# Fitting a minibinder to an RNase P protein

How can a small protein cover exposed hydrocarbon while also satisfying the charges and backbone groups around it? That is the problem posed by this site on the ribonuclease P protein component from Methylocystaceae, where a 69-residue minibinder meets helices and their adjoining loops.

Target sequence: MSENIPTETRKTKPRRLRKRREFLRAAKSGLSRGARAFKLQAAAREGEDSEAPRFGFTVTKKVAGAVGRNRIRRRLREALRLCGASGLPGYDYVFVARPEALTAPFLELTAQIADGLTKLRPGDKTRRHHRNSKDRPQAS

Starting binder: QDDKYRYELRFFEKNGKLYARLLRIDKKTGKVVGQTSYKLYMKKGNITEEIKRRIIEYLKDRLDELDAQ

Predicted complex (target, then binder):
């Protein structure tokens, strides 16, 4: 019983956050979840952009030197690309690295990312139908 | 020591979850002399030859840790 691994499927690189303002919104959102290799923060995007999730990576100098920080970013990006979970449409996510991000086995990074993305929800069963007026506050 | 053993990587699904199992096989006897399993947090279609090598290396390390106990 040999199992043949399917041939390479299409890979789409996760969209990336680029602006400091976007990182700050995620940090101040109050929606976060800790893991061993990072803290995951999330925030709903402002306006009408409900497209695919975007991802950012914060690695401070307290975590590693310049070479180590670049390695952490690369490892987290690769693990994110390969993990079996995705973020929510219309959301921005920030991975704030811990020192373990440098040394954790790669498979453990994929597990922690998938777990974080799956479990970090703004409300798993929100009030199914709000009134037509905009009752939910929106930053911006 | 790597000449004593060969390794087989198997994948299986259980309750919708993907797992890898590494078998350590004694070349002389053909018997499985060690094994370990690990839940994979990735789609099966994302497992390239490079990813398989990483899985094997990780599971070899786990088997070595078990032998050291």
């Amino acid at each position: 019983m040999s199992e043949n691994i399917p041939t390479e499927t299409r890979k789409t690189k996760p969209r990336r956050l680029r602006k400091r303002r976007e990182f700050l919104r995620a940090a101040k959102s109050g929606l976060s979840r800790g893991a061993r290799a990072f803290k995951l923060q999330a925030a709903a995007r402002e306006g009408e952009d409900s497209e695919a999730p975007r991802f950012g990576f914060t690695v401070t100098k307290k975590v590693a030197g310049a070479v180590g920080r670049n390695r952490i970013r690369r490892r987290l990006r690769e693990a994110l690309r390969l993990c079996g979970a995705s973020g929510l449409p219309g959301y921005d996510y920030v991975f704030v690295a811990r020192p373990e991000a440098l040394t954790a086995p790669f498979l453990e990074l994929t597990a922690q990312i998938a777990d974080g993305l799956t479990k970090l929800r703004p409300g798993d069963k929100t009030r199914r139908h709000h009134r037509n007026s905009k009752d939910r506050p929106q930053a911006s | 020591q790597d000449d004593k053993y060969r390794y087989e990587l198997r994948f299986f699904e259980k309750n919708g979850k993907l797992y890898a199992r590494l078998l350590r096989i004694d070349k002389k006897t053909g018997k499985v002399v060690g094994q370990t399993s690990y839940k994979l947090y990735m789609k099966k279609g994302n497992i390239t030859e490079e990813i398989k090598r990483r899985i094997i290396e990780y599971l070899k390390d786990r088997l070595d840790e078990l032998d050291a106990q």

At the start, binder Y38, L40 and I55 touch target L107, and binder Y41 lies against target A111 and A114. Binder I51 meets target L82, while binder R54 forms a salt bridge with target E78.

All structures and outcomes here are a model's predictions, plausible but never checked by measurement. Each step changes the binder and is compared with the current lead, the best design up to that point.

## The binder's loop and its neighbours

Q: Step 1 makes M42I and K44P in the loop and Y58V in the helix. What happens?

A: Predicted affinity rises, and this becomes the current lead. Binder M42 touches target C83, whereas I42 reaches the hydrophobic L82 and F106. Binder V58 gives up tyrosine's hydrogen bond to target E108 but adds F106 to its contacts with P105 and L107. Position 44 has no steady contact either way.

Binder K43 also gains a backbone-to-backbone hydrogen bond with target L82, and binder N46 bonds to the backbone of target R81. The loop may be better seated, though no single change can take the credit.

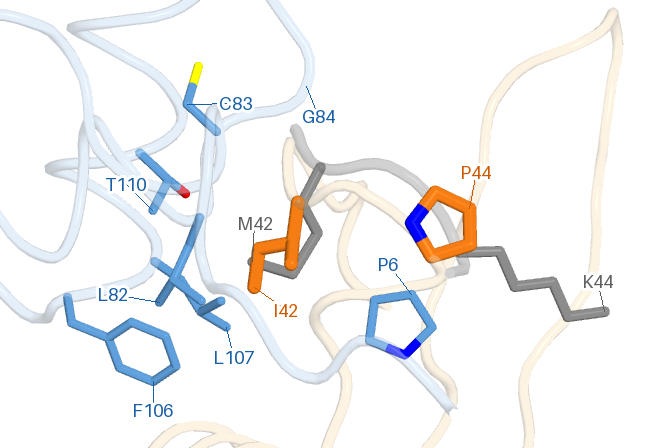
M42I and K44P near target L82, C83 and F106, with old side chains gray, new ones orange and target residues blue. Here and below, any dashes link polar atoms that lie close in one sampled model; the description keeps to bonds found in a majority of the models.

Q: Step 2 combines Y41L, N46E and I51V. How does it compare?

A: Predicted affinity falls sharply, with no reliable placement of the binder. In the current lead, binder Y41 covers target T110, A111 and A114, N46 bonds to the backbone of target R81 and L82, and I51 touches L82. Smaller side chains and a lost hydrogen-bond donor could each contribute.

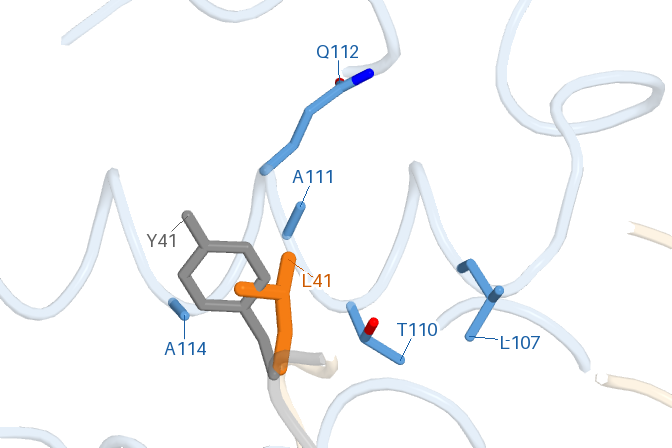
Y41L overlaid on the earlier pose, beside target T110, A111 and A114.

Q: What follows from L40E, Y41W and R54K in step 3?

A: A large fall in predicted affinity, and an uncertain pose. Glutamate brings charge to where binder L40 meets target L107, and tryptophan enlarges the ring at 41. Lysine keeps the charge of binder R54 but may not reproduce its pairing with target E78.

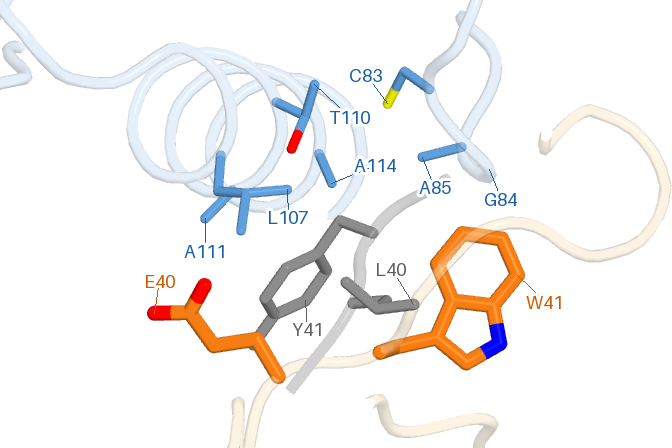
Y41W and L40E overlaid on the earlier pose, near target L107, T110 and A111.

Q: Step 4 tries Y41L, I42K and I51D. What is the result?

A: Predicted affinity drops steeply, and the model cannot settle on a pose. Both binder isoleucines rest against target L82 in the current lead. Charged groups there would probably be costly to remove from water, though Y41L may share the blame.

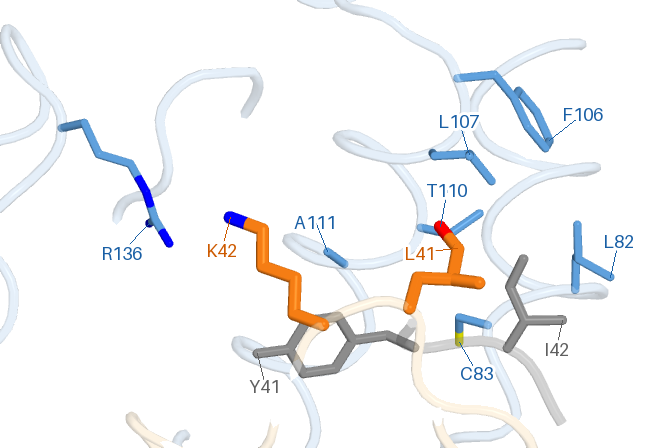
Y41L and I42K with target L82, F106, T110 and A111.

Q: How do Y38F, I42F and K43R fare in step 5?

A: Predicted affinity falls a long way, leaving no trustworthy pose. Phenylalanine keeps the ring with which binder Y38 meets target L107, and arginine could still make the backbone bond of K43. Crowding by binder F42 near target L82 and F106 is one possible cause.

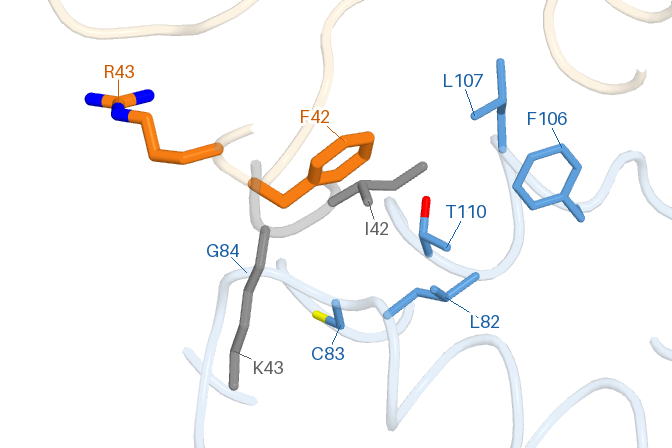
I42F and K43R overlaid on the earlier pose, near target L82, G84 and F106.

Q: And Y38I, Y41L and I42A in step 6?

A: The fall in predicted affinity is large, and the pose is unresolved. All three changes shrink side chains that cover target L107, A111 or L82. Staying hydrophobic seems insufficient when so much contact surface is removed.

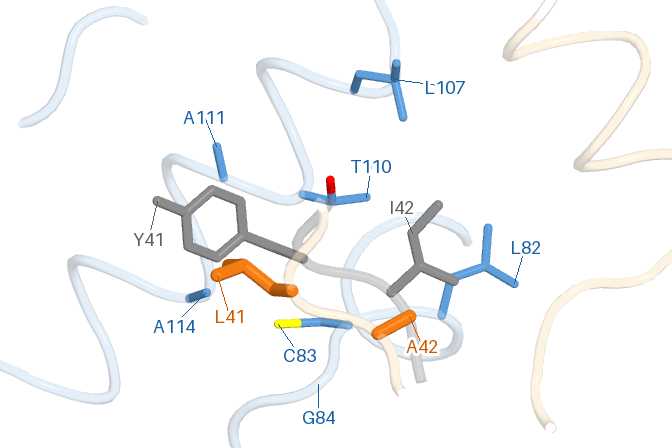
Y41L and I42A overlaid on the earlier pose, with target L82, L107 and A111.

## The binder's first strand and helix

Q: Step 7 makes E13D alone. What does it do?

A: Predicted affinity holds about level, so the change is not kept. This strand position has no steady target contact with either residue, and the charge is the same.

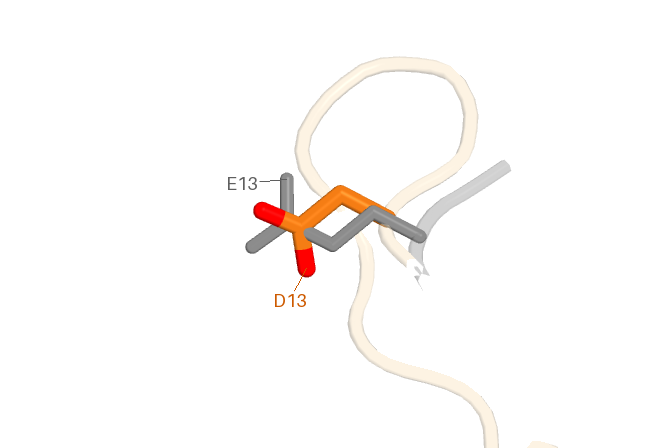
E13D, with no target residue close enough to be drawn.

Q: What does V58Q do in step 8?

A: Predicted affinity rises, making this the current lead. Binder Q58 still touches target P105 and L107, and trades valine's contact with F106 for a hydrogen bond to the L107 backbone. Its amide probably satisfies a backbone group exposed at the start of that target helix.

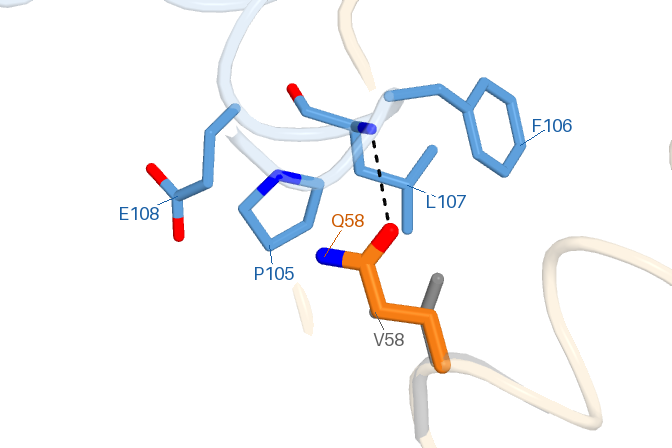
V58Q near target P105, F106 and L107, with the old binder laid onto the new pose.

## Around target L82 and L107

Q: Step 9 brings G45P, N46L and I51T. What comes of them?

A: Predicted affinity falls heavily, with no dependable pose. Leucine cannot make the side-chain hydrogen bonds of binder N46, and threonine offers target L82 less hydrocarbon than I51. Binder G45 has no steady contact, but proline could restrict the loop's shape.

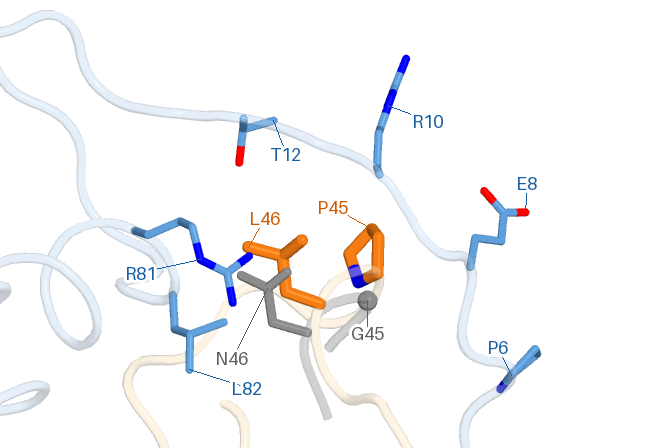
N46L and G45P beside target R81 and L82.

Q: What about T36V, I42M and Q58Y in step 10?

A: Predicted affinity falls sharply as the binder shifts. Binder M42 only grazes its neighbours, whereas I42 sits against target L82, F106 and T110. Binder Y58 bonds to target E108 in place of the L107 backbone, and binder N46 loses its bond to target R81. Position 36 stays clear of steady contact. The changes at 42 and 58 may together unseat the loop.

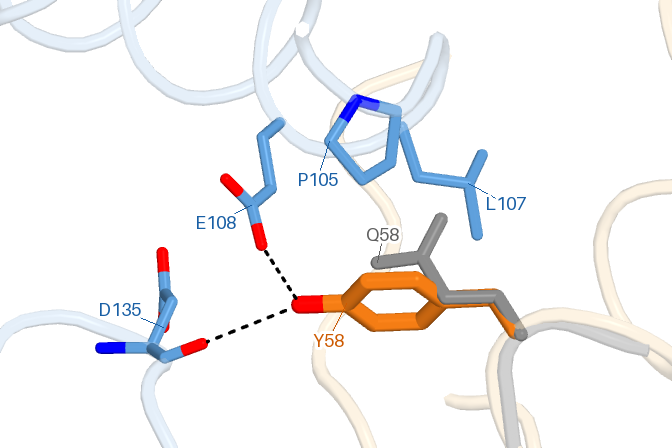
Q58Y near target P105, L107 and E108, with the old binder laid onto the new pose.

Q: Step 11 makes only N46D. How does the design respond?

A: Predicted affinity falls steeply. Binder D46 still touches target L82, but the hydrogen bonds to the R81 and L82 backbone vanish, as does binder I51's contact with L82. Asparagine can donate hydrogen bonds to backbone carbonyls, while the similarly sized, charged aspartate cannot. That difference is the likely cause.

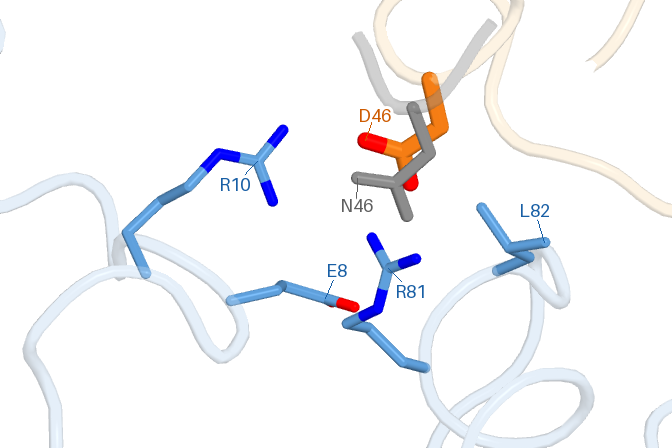
N46D with target R10, R81 and L82.

Q: Where do E8F, K43V and R54V lead in step 12?

A: To a large fall in predicted affinity, without a credible pose. Binder E8 has no steady contact to lose. Valine at 54 cannot form the salt bridge with target E78, and at 43 its branching might distort the backbone that bonds to target L82.

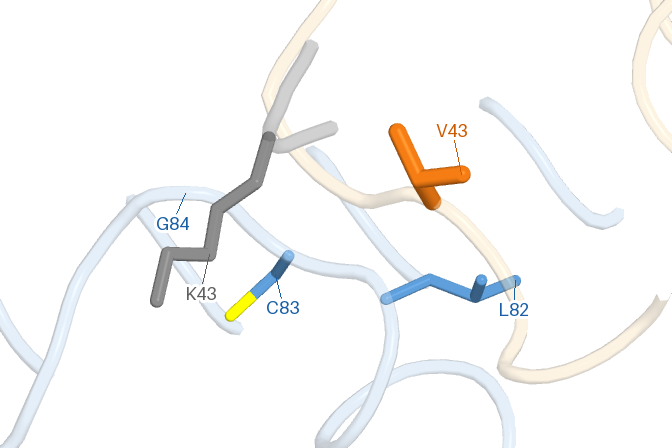
K43V overlaid on the earlier pose, beside target L82, C83 and G84.

## The helix face and nearby positions

Q: Step 13 joins G45E, R54M and Q58Y. What is the effect?

A: Predicted affinity falls and the pose moves. Binder M54 keeps contact with target F106 but loses the salt bridge to E78, while binder E45 just brushes target R10. As in step 10, binder Y58 bonds to target E108 and binder N46 lets go of target R81. Tyrosine may favor a different seating, but it is never tested alone.

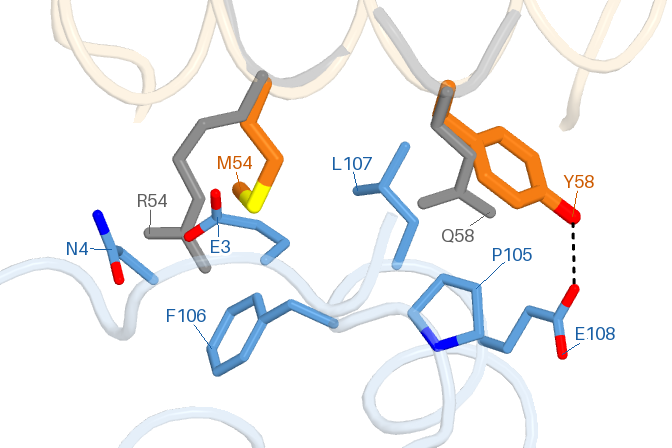
Q58Y and R54M near target P105, F106 and E108, with the old binder laid onto the new pose.

Q: What happens with E8V, L40I and Q58M in step 14?

A: Predicted affinity drops a long way, and the binder is displaced. Binder I40 still touches target L107, and position 8 still has no steady contact. Binder M58 keeps target P105 and L107 but loses the backbone hydrogen bond. These contacts do not explain so large a fall.

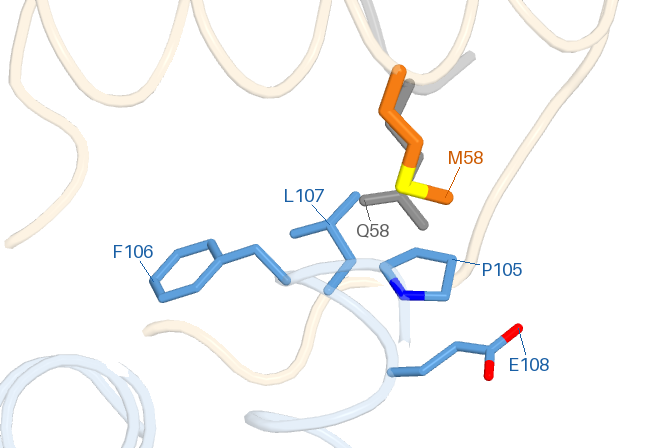
Q58M with target P105, F106 and L107.

Q: Step 15 combines E13D, T36V and Q58V. How does it fare?

A: Predicted affinity rises, and all three changes pass into the current lead. Binder V58 regains target F106 and loses the bond to L107, while binder I42 loses touch with target T110. Neither strand position, 13 or 36, has a steady contact.

Since glutamine beats valine in step 8, the contacts do not account for this gain. E13D alone is neutral in step 7, so T36V may help indirectly, as valine suits strands, but no step isolates it.

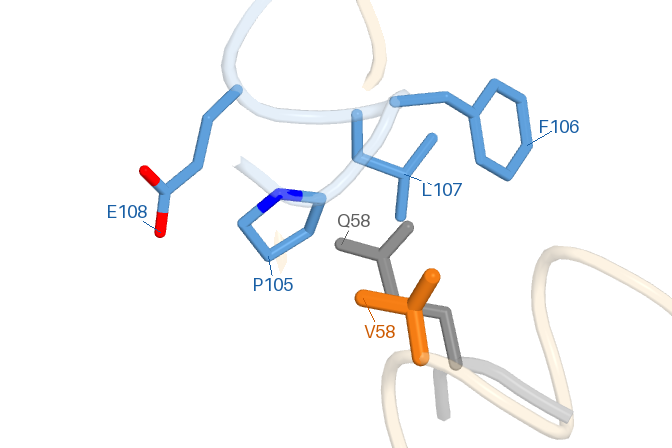
Q58V with target P105, F106 and L107.

Q: What does L40M do by itself in step 16?

A: Predicted affinity falls sharply, and no pose is convincing. Binder L40 lies against target L107. Methionine is also hydrophobic but is unbranched and more flexible, which suggests that shape matters here.

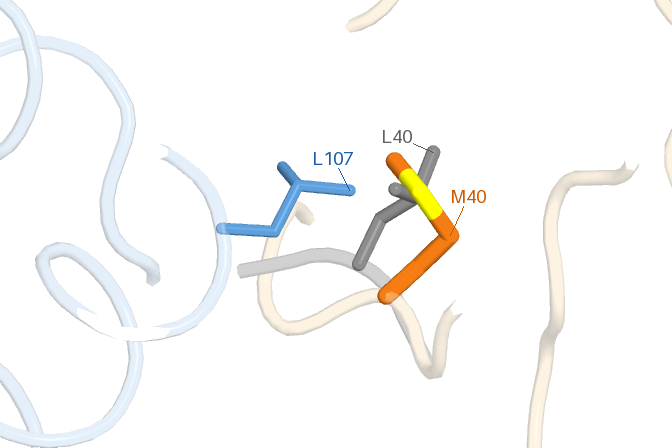
L40M beside target L107.

Q: Step 17 makes Y38H, N46H and R54H. What results?

A: Predicted affinity falls far, with the binder's position left uncertain. Histidine is more polar than the tyrosine facing target L107, and shaped differently from the asparagine that bonds to target R81 and L82. Being short and mostly uncharged, it is also unlikely to preserve the salt bridge to target E78.

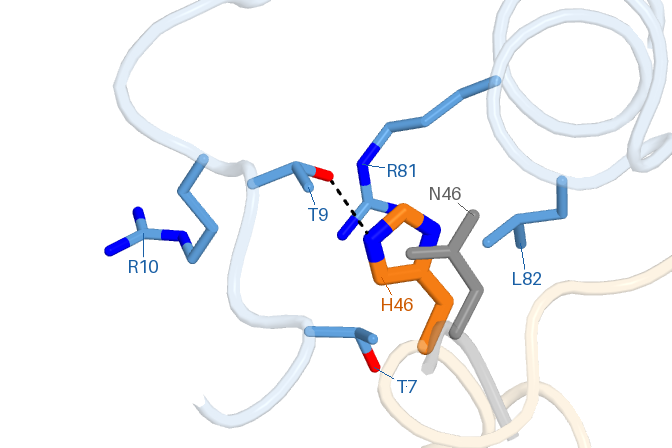
N46H near target R10, R81 and L82.

Q: And R54W alone, in step 18?

A: It brings a large fall in predicted affinity and no reliable pose. Binder R54 both pairs with target E78 and lies along F106. Tryptophan removes the charge and adds rigid bulk, either of which could be responsible.

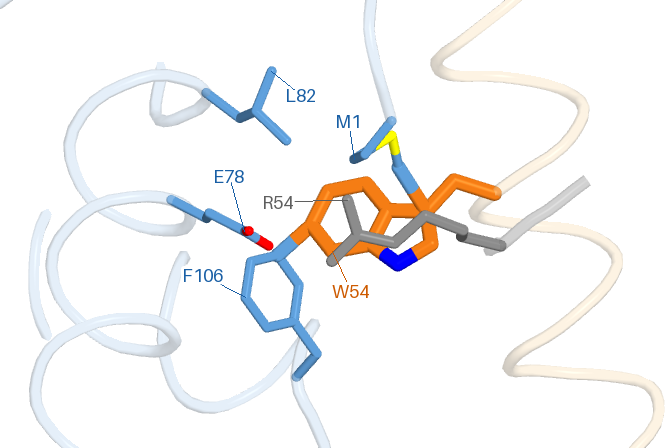
R54W with target E78, L82 and F106.

## The whole interface

The best design comes from step 15 and differs from the start by E13D, T36V, M42I, K44P and Y58V. Its predicted affinity is far higher, and its interface is modelled with confidence.

Final binder: QDDKYRYELRFFDKNGKLYARLLRIDKKTGKVVGQVSYKLYIKPGNITEEIKRRIIEVLKDRLDELDAQ

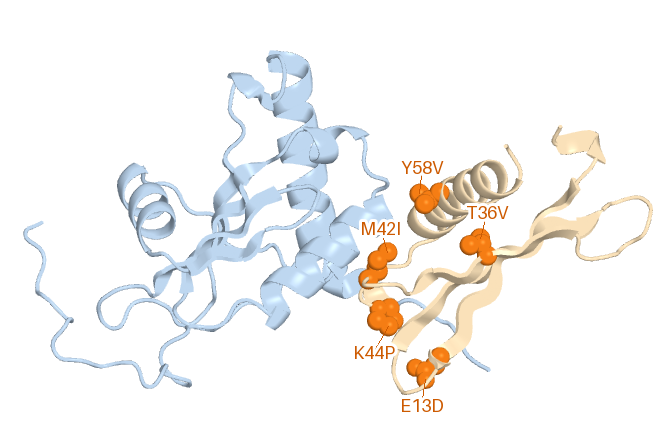
The final complex, with the target pale blue, the binder pale orange and side chains that differ from the start as orange spheres.

The predictions favor closely fitted hydrophobic cover: binder Y38, L40 and I55 on target L107, binder I42 and I51 on target L82, and binder Y41 across target T110, A111 and A114. Among these, only L40 is tested alone, and even methionine is a poor substitute. Binder position 58 accommodates valine against target P105, F106 and L107, or glutamine bonding to the L107 backbone.

The favored polar contacts are an asparagine at binder 46 for the backbone of target R81 and L82, the binder K43 backbone paired with L82, and an arginine at binder 54 for target E78 and F106.

The clearest changes to avoid are L40M, N46D and R54W. With less certainty, since the changes come in groups, the predictions also disfavor charging or resizing the hydrophobic residues that face target L82 and L107, replacing binder Y41, and putting tyrosine at 58.